# Antibody Fv mutants against ribosomal protein bL33

The target was the bacterial large ribosomal subunit protein bL33.

Target sequence: MARPSRKKRAFFALYCTECMEQFGKRVENYKIMLNPTNTNVKEFTARKFCPRLNKHTIHKAKQISRSQNK

Starting Fv, with heavy (HC) and light (LC) chains each numbered sequentially: VH: QVQLPESGPRLVKPSETLSLTCSVSGESIDNDQYIWTWIRQHPGKGLEWIGNILYDGRTSYSPSLKTRLTISIDTSKNQFYLRLNSATAADTAVYYCARWGEDDSDDDGETIRTVVWGQGTTVTVSS VL: DIVMTQSPLSLPVTPGEPASISCRSSQSLLDSGGENYLDWYLQKPGQSPQLLIYLASNRASGVPDRFSGSGSGTYFTLKISRVEAEDVGVYYCMQSRQLPRTFGQGTKVEIK

All structures and outcomes here came from prediction, and no affinity was measured.

## 1. HC D56S

The first mutant changed D to S at HC position 56, in CDR-H2, where the aspartate formed a salt bridge with target K60. Predicted binding was reduced relative to the starting design, which remained the reference. S56 made no steady contact, and HC L54 lost target M20. A new salt bridge from LC E35 to target K25 apparently did not make up for these losses.

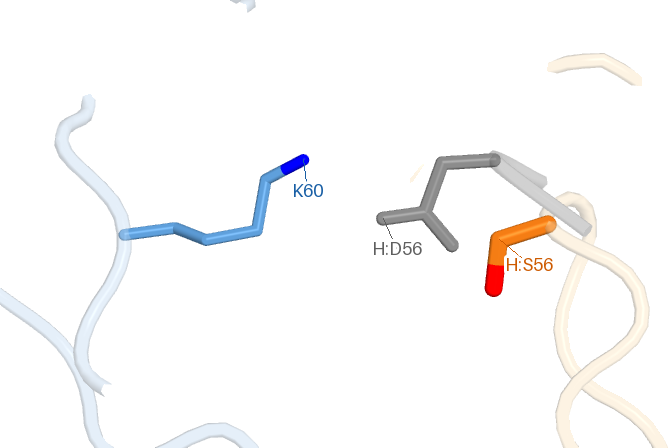
HC D56S beside target K60, with the old side chain in gray, the new one in orange and target residues in blue. Each close-up shows one of several predicted models, with close polar atoms joined by dashes; the text goes by what most predictions agree on, which may be fewer bonds.

## 2. HC T114V

In CDR-H3, T became V at HC position 114, which had no steady contact with the target. The prediction was unchanged, and the reference stayed. Valine, similar in size, did not engage the target either.

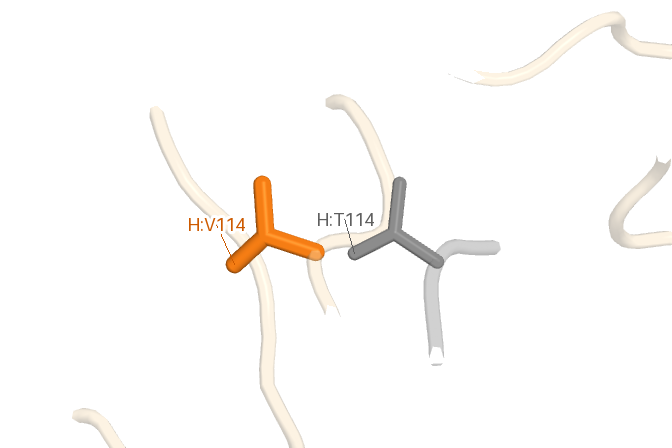
HC T114V, with no target residue close enough to draw.

## 3. HC D32Y and R58K

This mutant combined D to Y at HC position 32 (CDR-H1) with R to K at HC position 58 (CDR-H2). D32 had formed salt bridges with target R26 and K62, while R58 lay against target T17 and paired with E21.

The combination came out behind in the prediction. Y32 rested against target Y15, R26 and K62 and hydrogen-bonded to E28. K58 kept the E21 salt bridge but missed T17. HC Q33 and D104 picked up target R26, and HC S60 lost its hydrogen bond to E21. Removing an acid from between basic residues may have been costly, but neither mutation was tested alone.

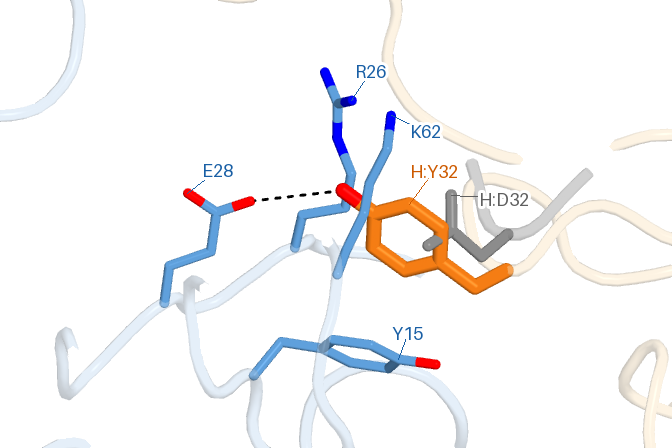
HC D32Y with target Y15, R26, E28 and K62.

## 4. HC T111Q

T was changed to Q at HC position 111, a CDR-H3 residue that grazed target K25. The mutant came out level with the reference in the prediction and was not kept. Q111 found no steady partner, and the bond from HC S60 to target E21 disappeared, suggesting that neither contact mattered much.

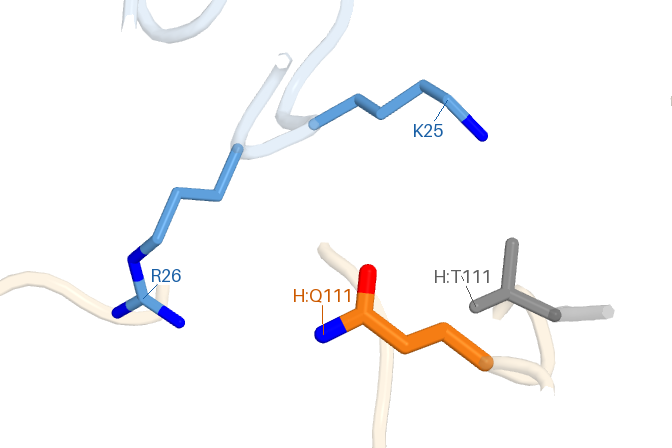
HC T111Q near target K25 and R26.

## 5. LC R101K

R became K at LC position 101, in CDR-L3, where arginine hydrogen-bonded to the backbone of target E21 and Q22. This was predicted to impair binding. The complex could not be modelled reliably, so the new contacts were unknown. Lysine kept the charge but probably could not replace the branched guanidinium group, which can reach neighboring carbonyls at once.

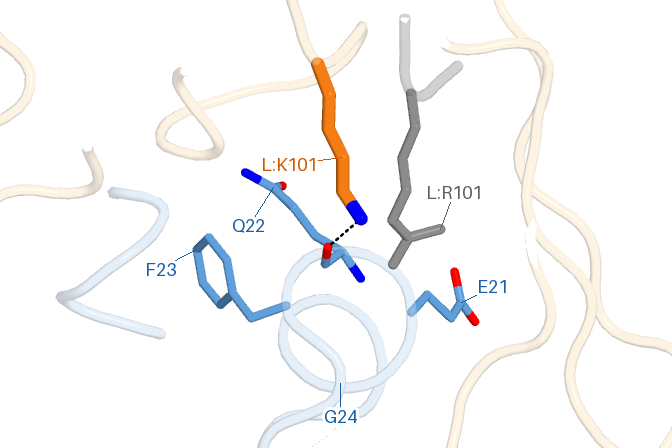
LC R101K with target E21, Q22, F23 and G24.

## 6. HC Y55D

The next mutation was Y to D at HC position 55, in CDR-H2, where the ring only brushed target Y15 and K60. Predicted binding was about the same, and the reference was retained. D55 made no steady contact, even with the positive K60 nearby.

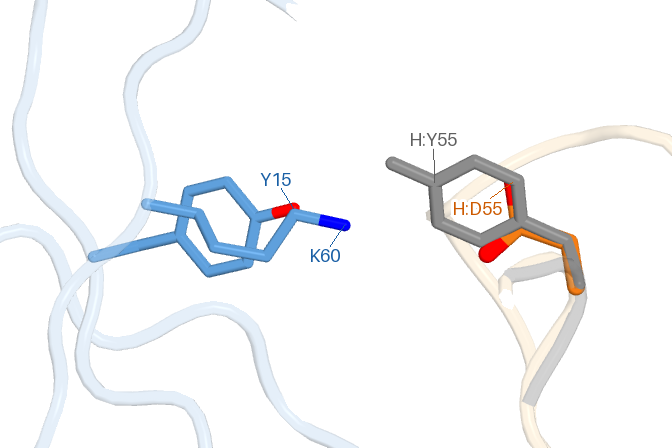
HC Y55D near target Y15 and K60.

## 7. HC G101L

G was replaced by L at HC position 101, in CDR-H3, just within reach of target G24. The mutant was far inferior by the score, and no reliable binding arrangement emerged. Leucine may have crowded the target or prevented a loop shape that glycine allowed.

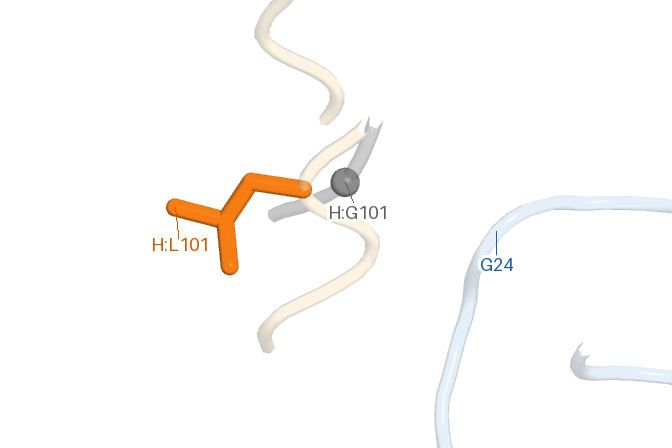
HC G101L laid onto the earlier design's pose, with target G24.

## 8. HC L54Y

L became Y at HC position 54, in CDR-H2, where leucine sat against target M20 and E21. Predicted binding improved, and this mutant became the reference. Y54 kept the M20 contact and both touched and hydrogen-bonded to target Y15, although HC I35 lost M20. Tyrosine probably suited the site by offering a nonpolar surface with a polar tip.

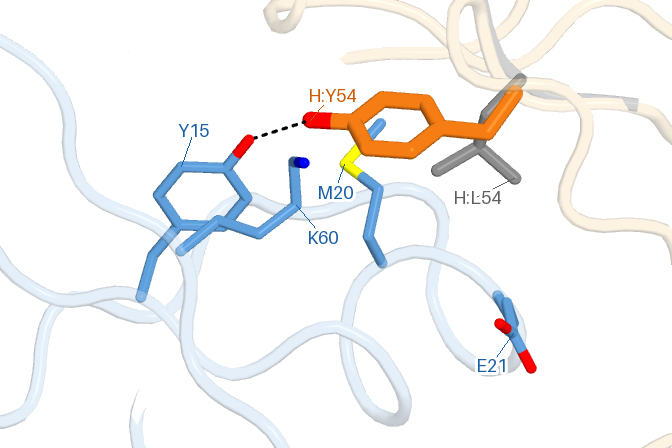
HC L54Y with target Y15, M20, E21 and K60.

## 9. HC D56N

D was changed to N at HC position 56, the salt-bridge partner of target K60. The mutation was expected to hurt and was dropped. The pose shifted, and N56 hydrogen-bonded to target E21 instead. HC D30 and D32 lost their salt bridges to target K42 and K62, while new contacts formed with Y15, Q22 and G24. Since both serine and the similarly sized asparagine fell short, the negative charge seemed to be what mattered.

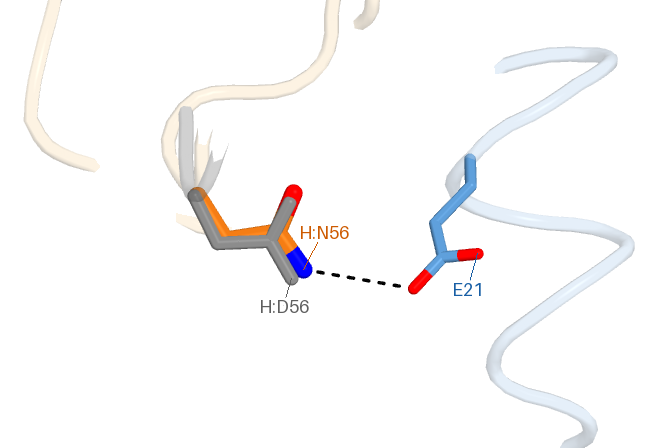
HC D56N with target E21, the old binder laid onto the new pose.

## 10. HC Q33R

In CDR-H1, Q became R at HC position 33, which had only skimmed target M20 and R26. The mutant came out ahead in the prediction and took over as the reference. R33 lay close to the like-charged target R26, and HC D32 lost its salt bridge to K62. Arginines can stack despite their charge, but these contacts did not explain the gain.

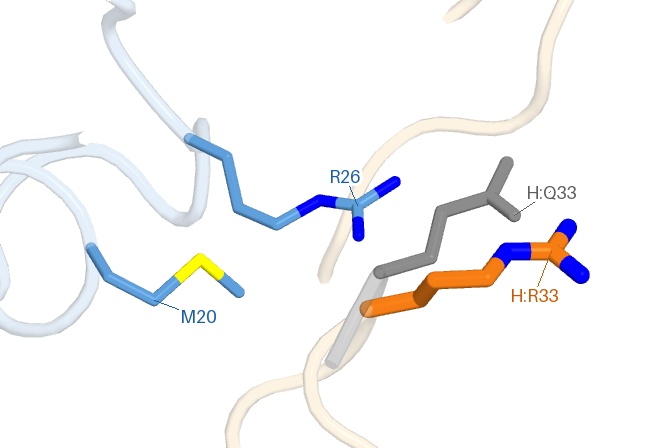
HC Q33R with target M20 and R26.

## 11. HC D108S

This mutant carried D to S at HC position 108, in CDR-H3, in marginal contact with target Q68. Predicted binding was unchanged, so D108 stayed. S108 made similarly faint contact with target S67, suggesting that the acid contributed little.

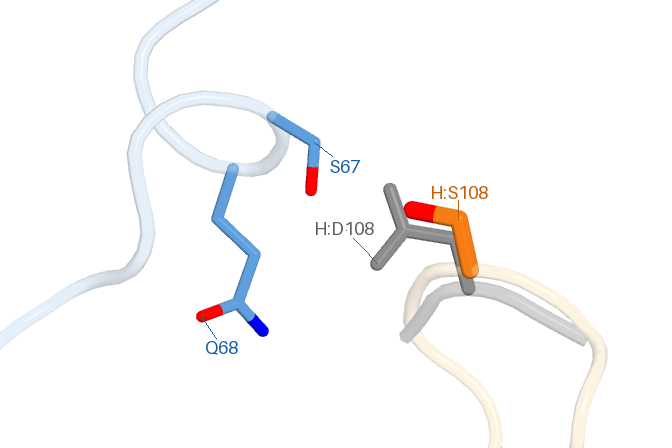
HC D108S near target S67 and Q68.

## 12. HC R33I

R was replaced by I at HC position 33, next to target R26. The change was predicted to impair binding severely. I33 only grazed target Y15, M20 and R26, and the pose moved. HC D32 left R26 for Y15 and K60, HC D56 lost its K60 salt bridge, and HC Y54 lost its hydrogen bond to Y15. A short, branched, nonpolar side chain may have fitted this spot less well than the longer, polar glutamine or arginine.

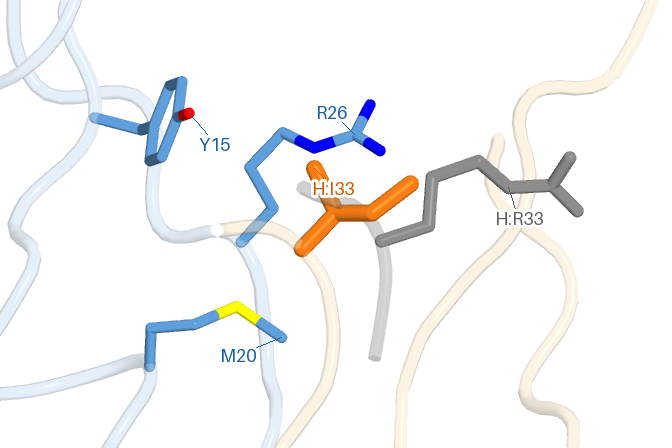
HC R33I with target Y15, M20 and R26.

## 13. HC Y55H

Y became H at HC position 55, on the fringe of target Y15 and K60. The mutant came out far behind in the prediction. H55 still brushed K60, and HC W100 lost contact with target G24. These small changes did not account for so large a drop, especially as aspartate had been tolerated here in an earlier reference.

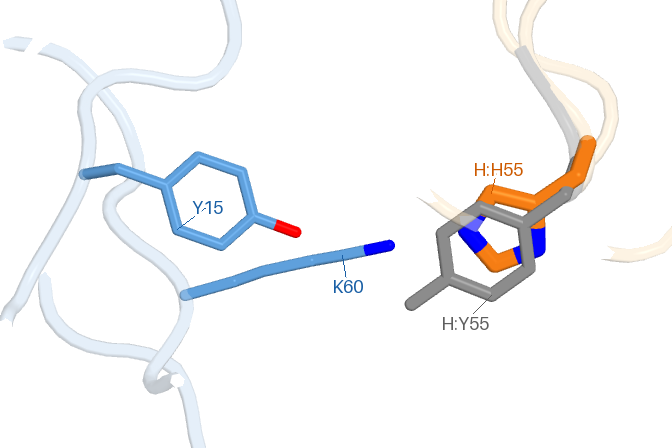
HC Y55H near target Y15 and K60.

## 14. HC Y54R

Y was changed to R at HC position 54, where the ring touched target Y15 and M20 and the hydroxyl bonded to Y15. Predicted binding was greatly reduced. R54 lay against target E21 instead, while HC R58 lost T17 and HC S60 lost E21. New bonds from HC D32 and E102 did not compensate. Leucine and tyrosine had both covered target M20, so nonpolar contact there was probably important.

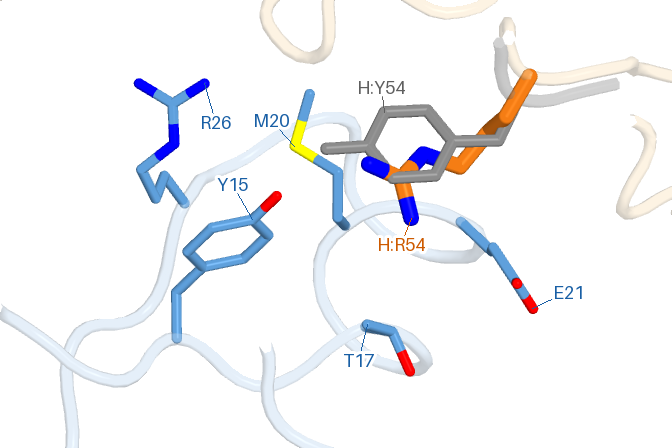
HC Y54R with target Y15, T17, M20, E21 and R26.

## 15. HC D108R

D to R at HC position 108 reversed the charge of a residue lightly touching target Q68. The mutant was on a par with the reference by the score and was not adopted. R108 merely skimmed target N69. With acidic, neutral and basic residues all alike, the position appeared indifferent to charge.

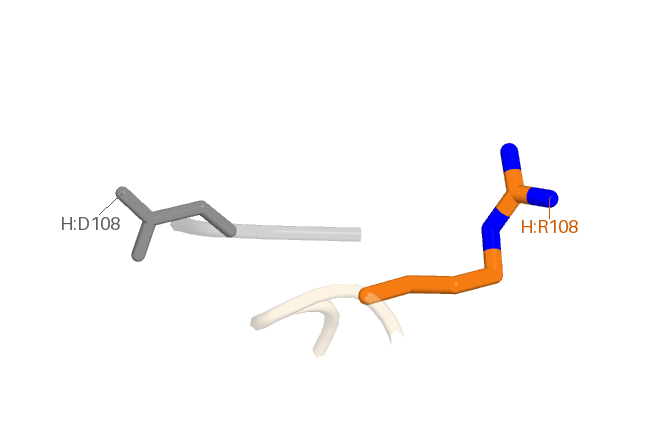
HC D108R, the old binder laid onto the new pose, with no target residue close enough to draw.

## 16. LC L99P

In CDR-L3, L became P at LC position 99, where leucine rested against target Q22. This was expected to hurt badly. P99 hardly reached Q22, and the bonds from HC Y54, D56 and S60 to target Y15, K60 and E21 were lost, though HC D32 and Y54 found other contacts. Proline may have removed useful packing and distorted the loop that also carried LC R97 and R101.

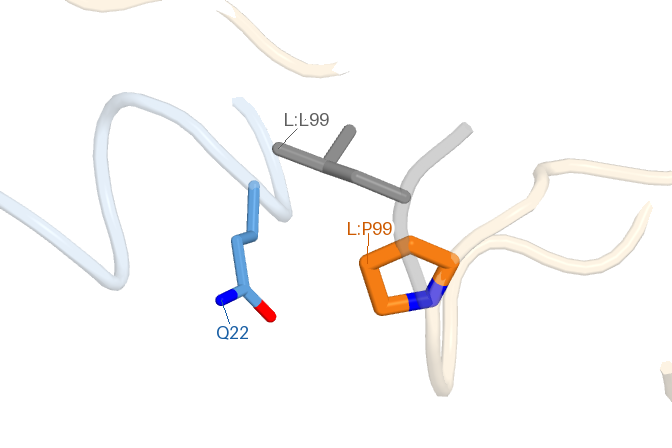
LC L99P with target Q22.

## 17. HC I35L and LC G33A

This mutant paired I to L at HC position 35 (CDR-H1) with G to A at LC position 33 (CDR-L1). I35 had touched target E21, and G33 had no steady contact.

The pair was predicted to improve binding and became the reference. L35 reached target M20 as well as E21, and A33 met target R52. HC E102 gained a salt bridge to K25, while HC S60 lost its bond to E21. Both mutations plausibly filled small gaps, but their contributions could not be separated.

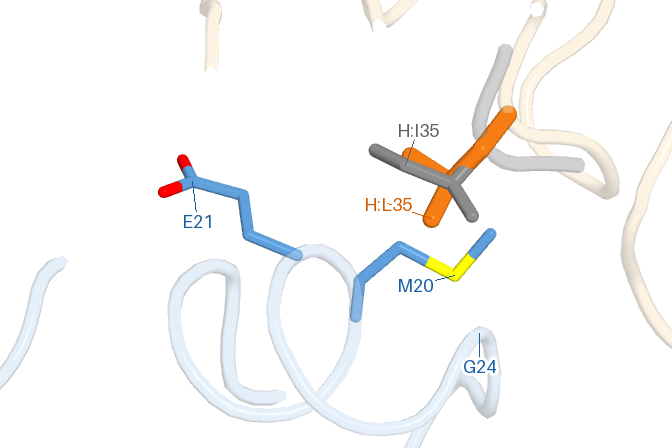
HC I35L with target M20, E21 and G24.

## The final design

The best design carried HC Q33R, I35L and L54Y with LC G33A. It was far superior to the start by the score, and its interface was modelled with confidence.

Final sequence: VH: QVQLPESGPRLVKPSETLSLTCSVSGESIDNDRYLWTWIRQHPGKGLEWIGNIYYDGRTSYSPSLKTRLTISIDTSKNQFYLRLNSATAADTAVYYCARWGEDDSDDDGETIRTVVWGQGTTVTVSS VL: DIVMTQSPLSLPVTPGEPASISCRSSQSLLDSAGENYLDWYLQKPGQSPQLLIYLASNRASGVPDRFSGSGSGTYFTLKISRVEAEDVGVYYCMQSRQLPRTFGQGTKVEIK

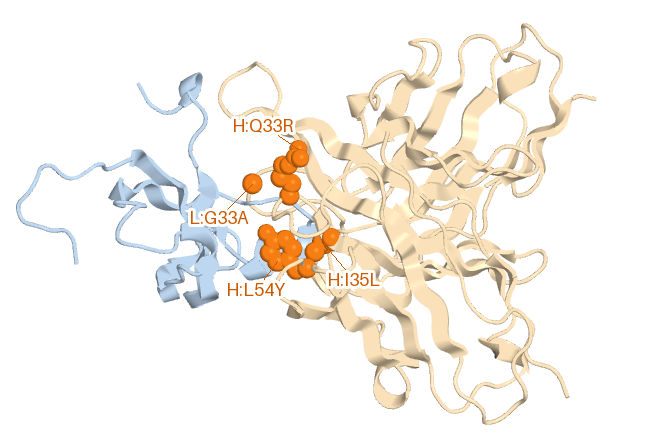
The final complex, with the target in pale blue, the binder in pale orange and side chains that differ from the start as orange spheres.

## What the predictions favored

The interface centered on target M20 to G24, at the end of a helix. The predictions favored tyrosine at HC 54, spanning target Y15 and M20, and arginine at LC 101, bonding to the backbone of E21 and Q22. HC L35 added nonpolar contact with M20. HC W100 and LC Y37 covered target F23, and HC R113 bonded to the adjacent backbone, though these positions were never varied.

Around this center, binder acids met target bases: HC D56 with K60, D32 with R26, D30 with K42, E102 with K25, and LC D31 with R52. Only D56 was tested alone, and it appeared to need its charge. Even so, arginine was the preferred residue at HC 33, beside target R26.

The predictions argued against neutralizing HC D56, replacing LC R101 with lysine, or adding bulk at HC G101. They also disfavored proline at LC 99, isoleucine at HC 33, arginine at HC 54 and histidine at HC 55. The mutations tried at HC 108, 111 and 114 made little predicted difference.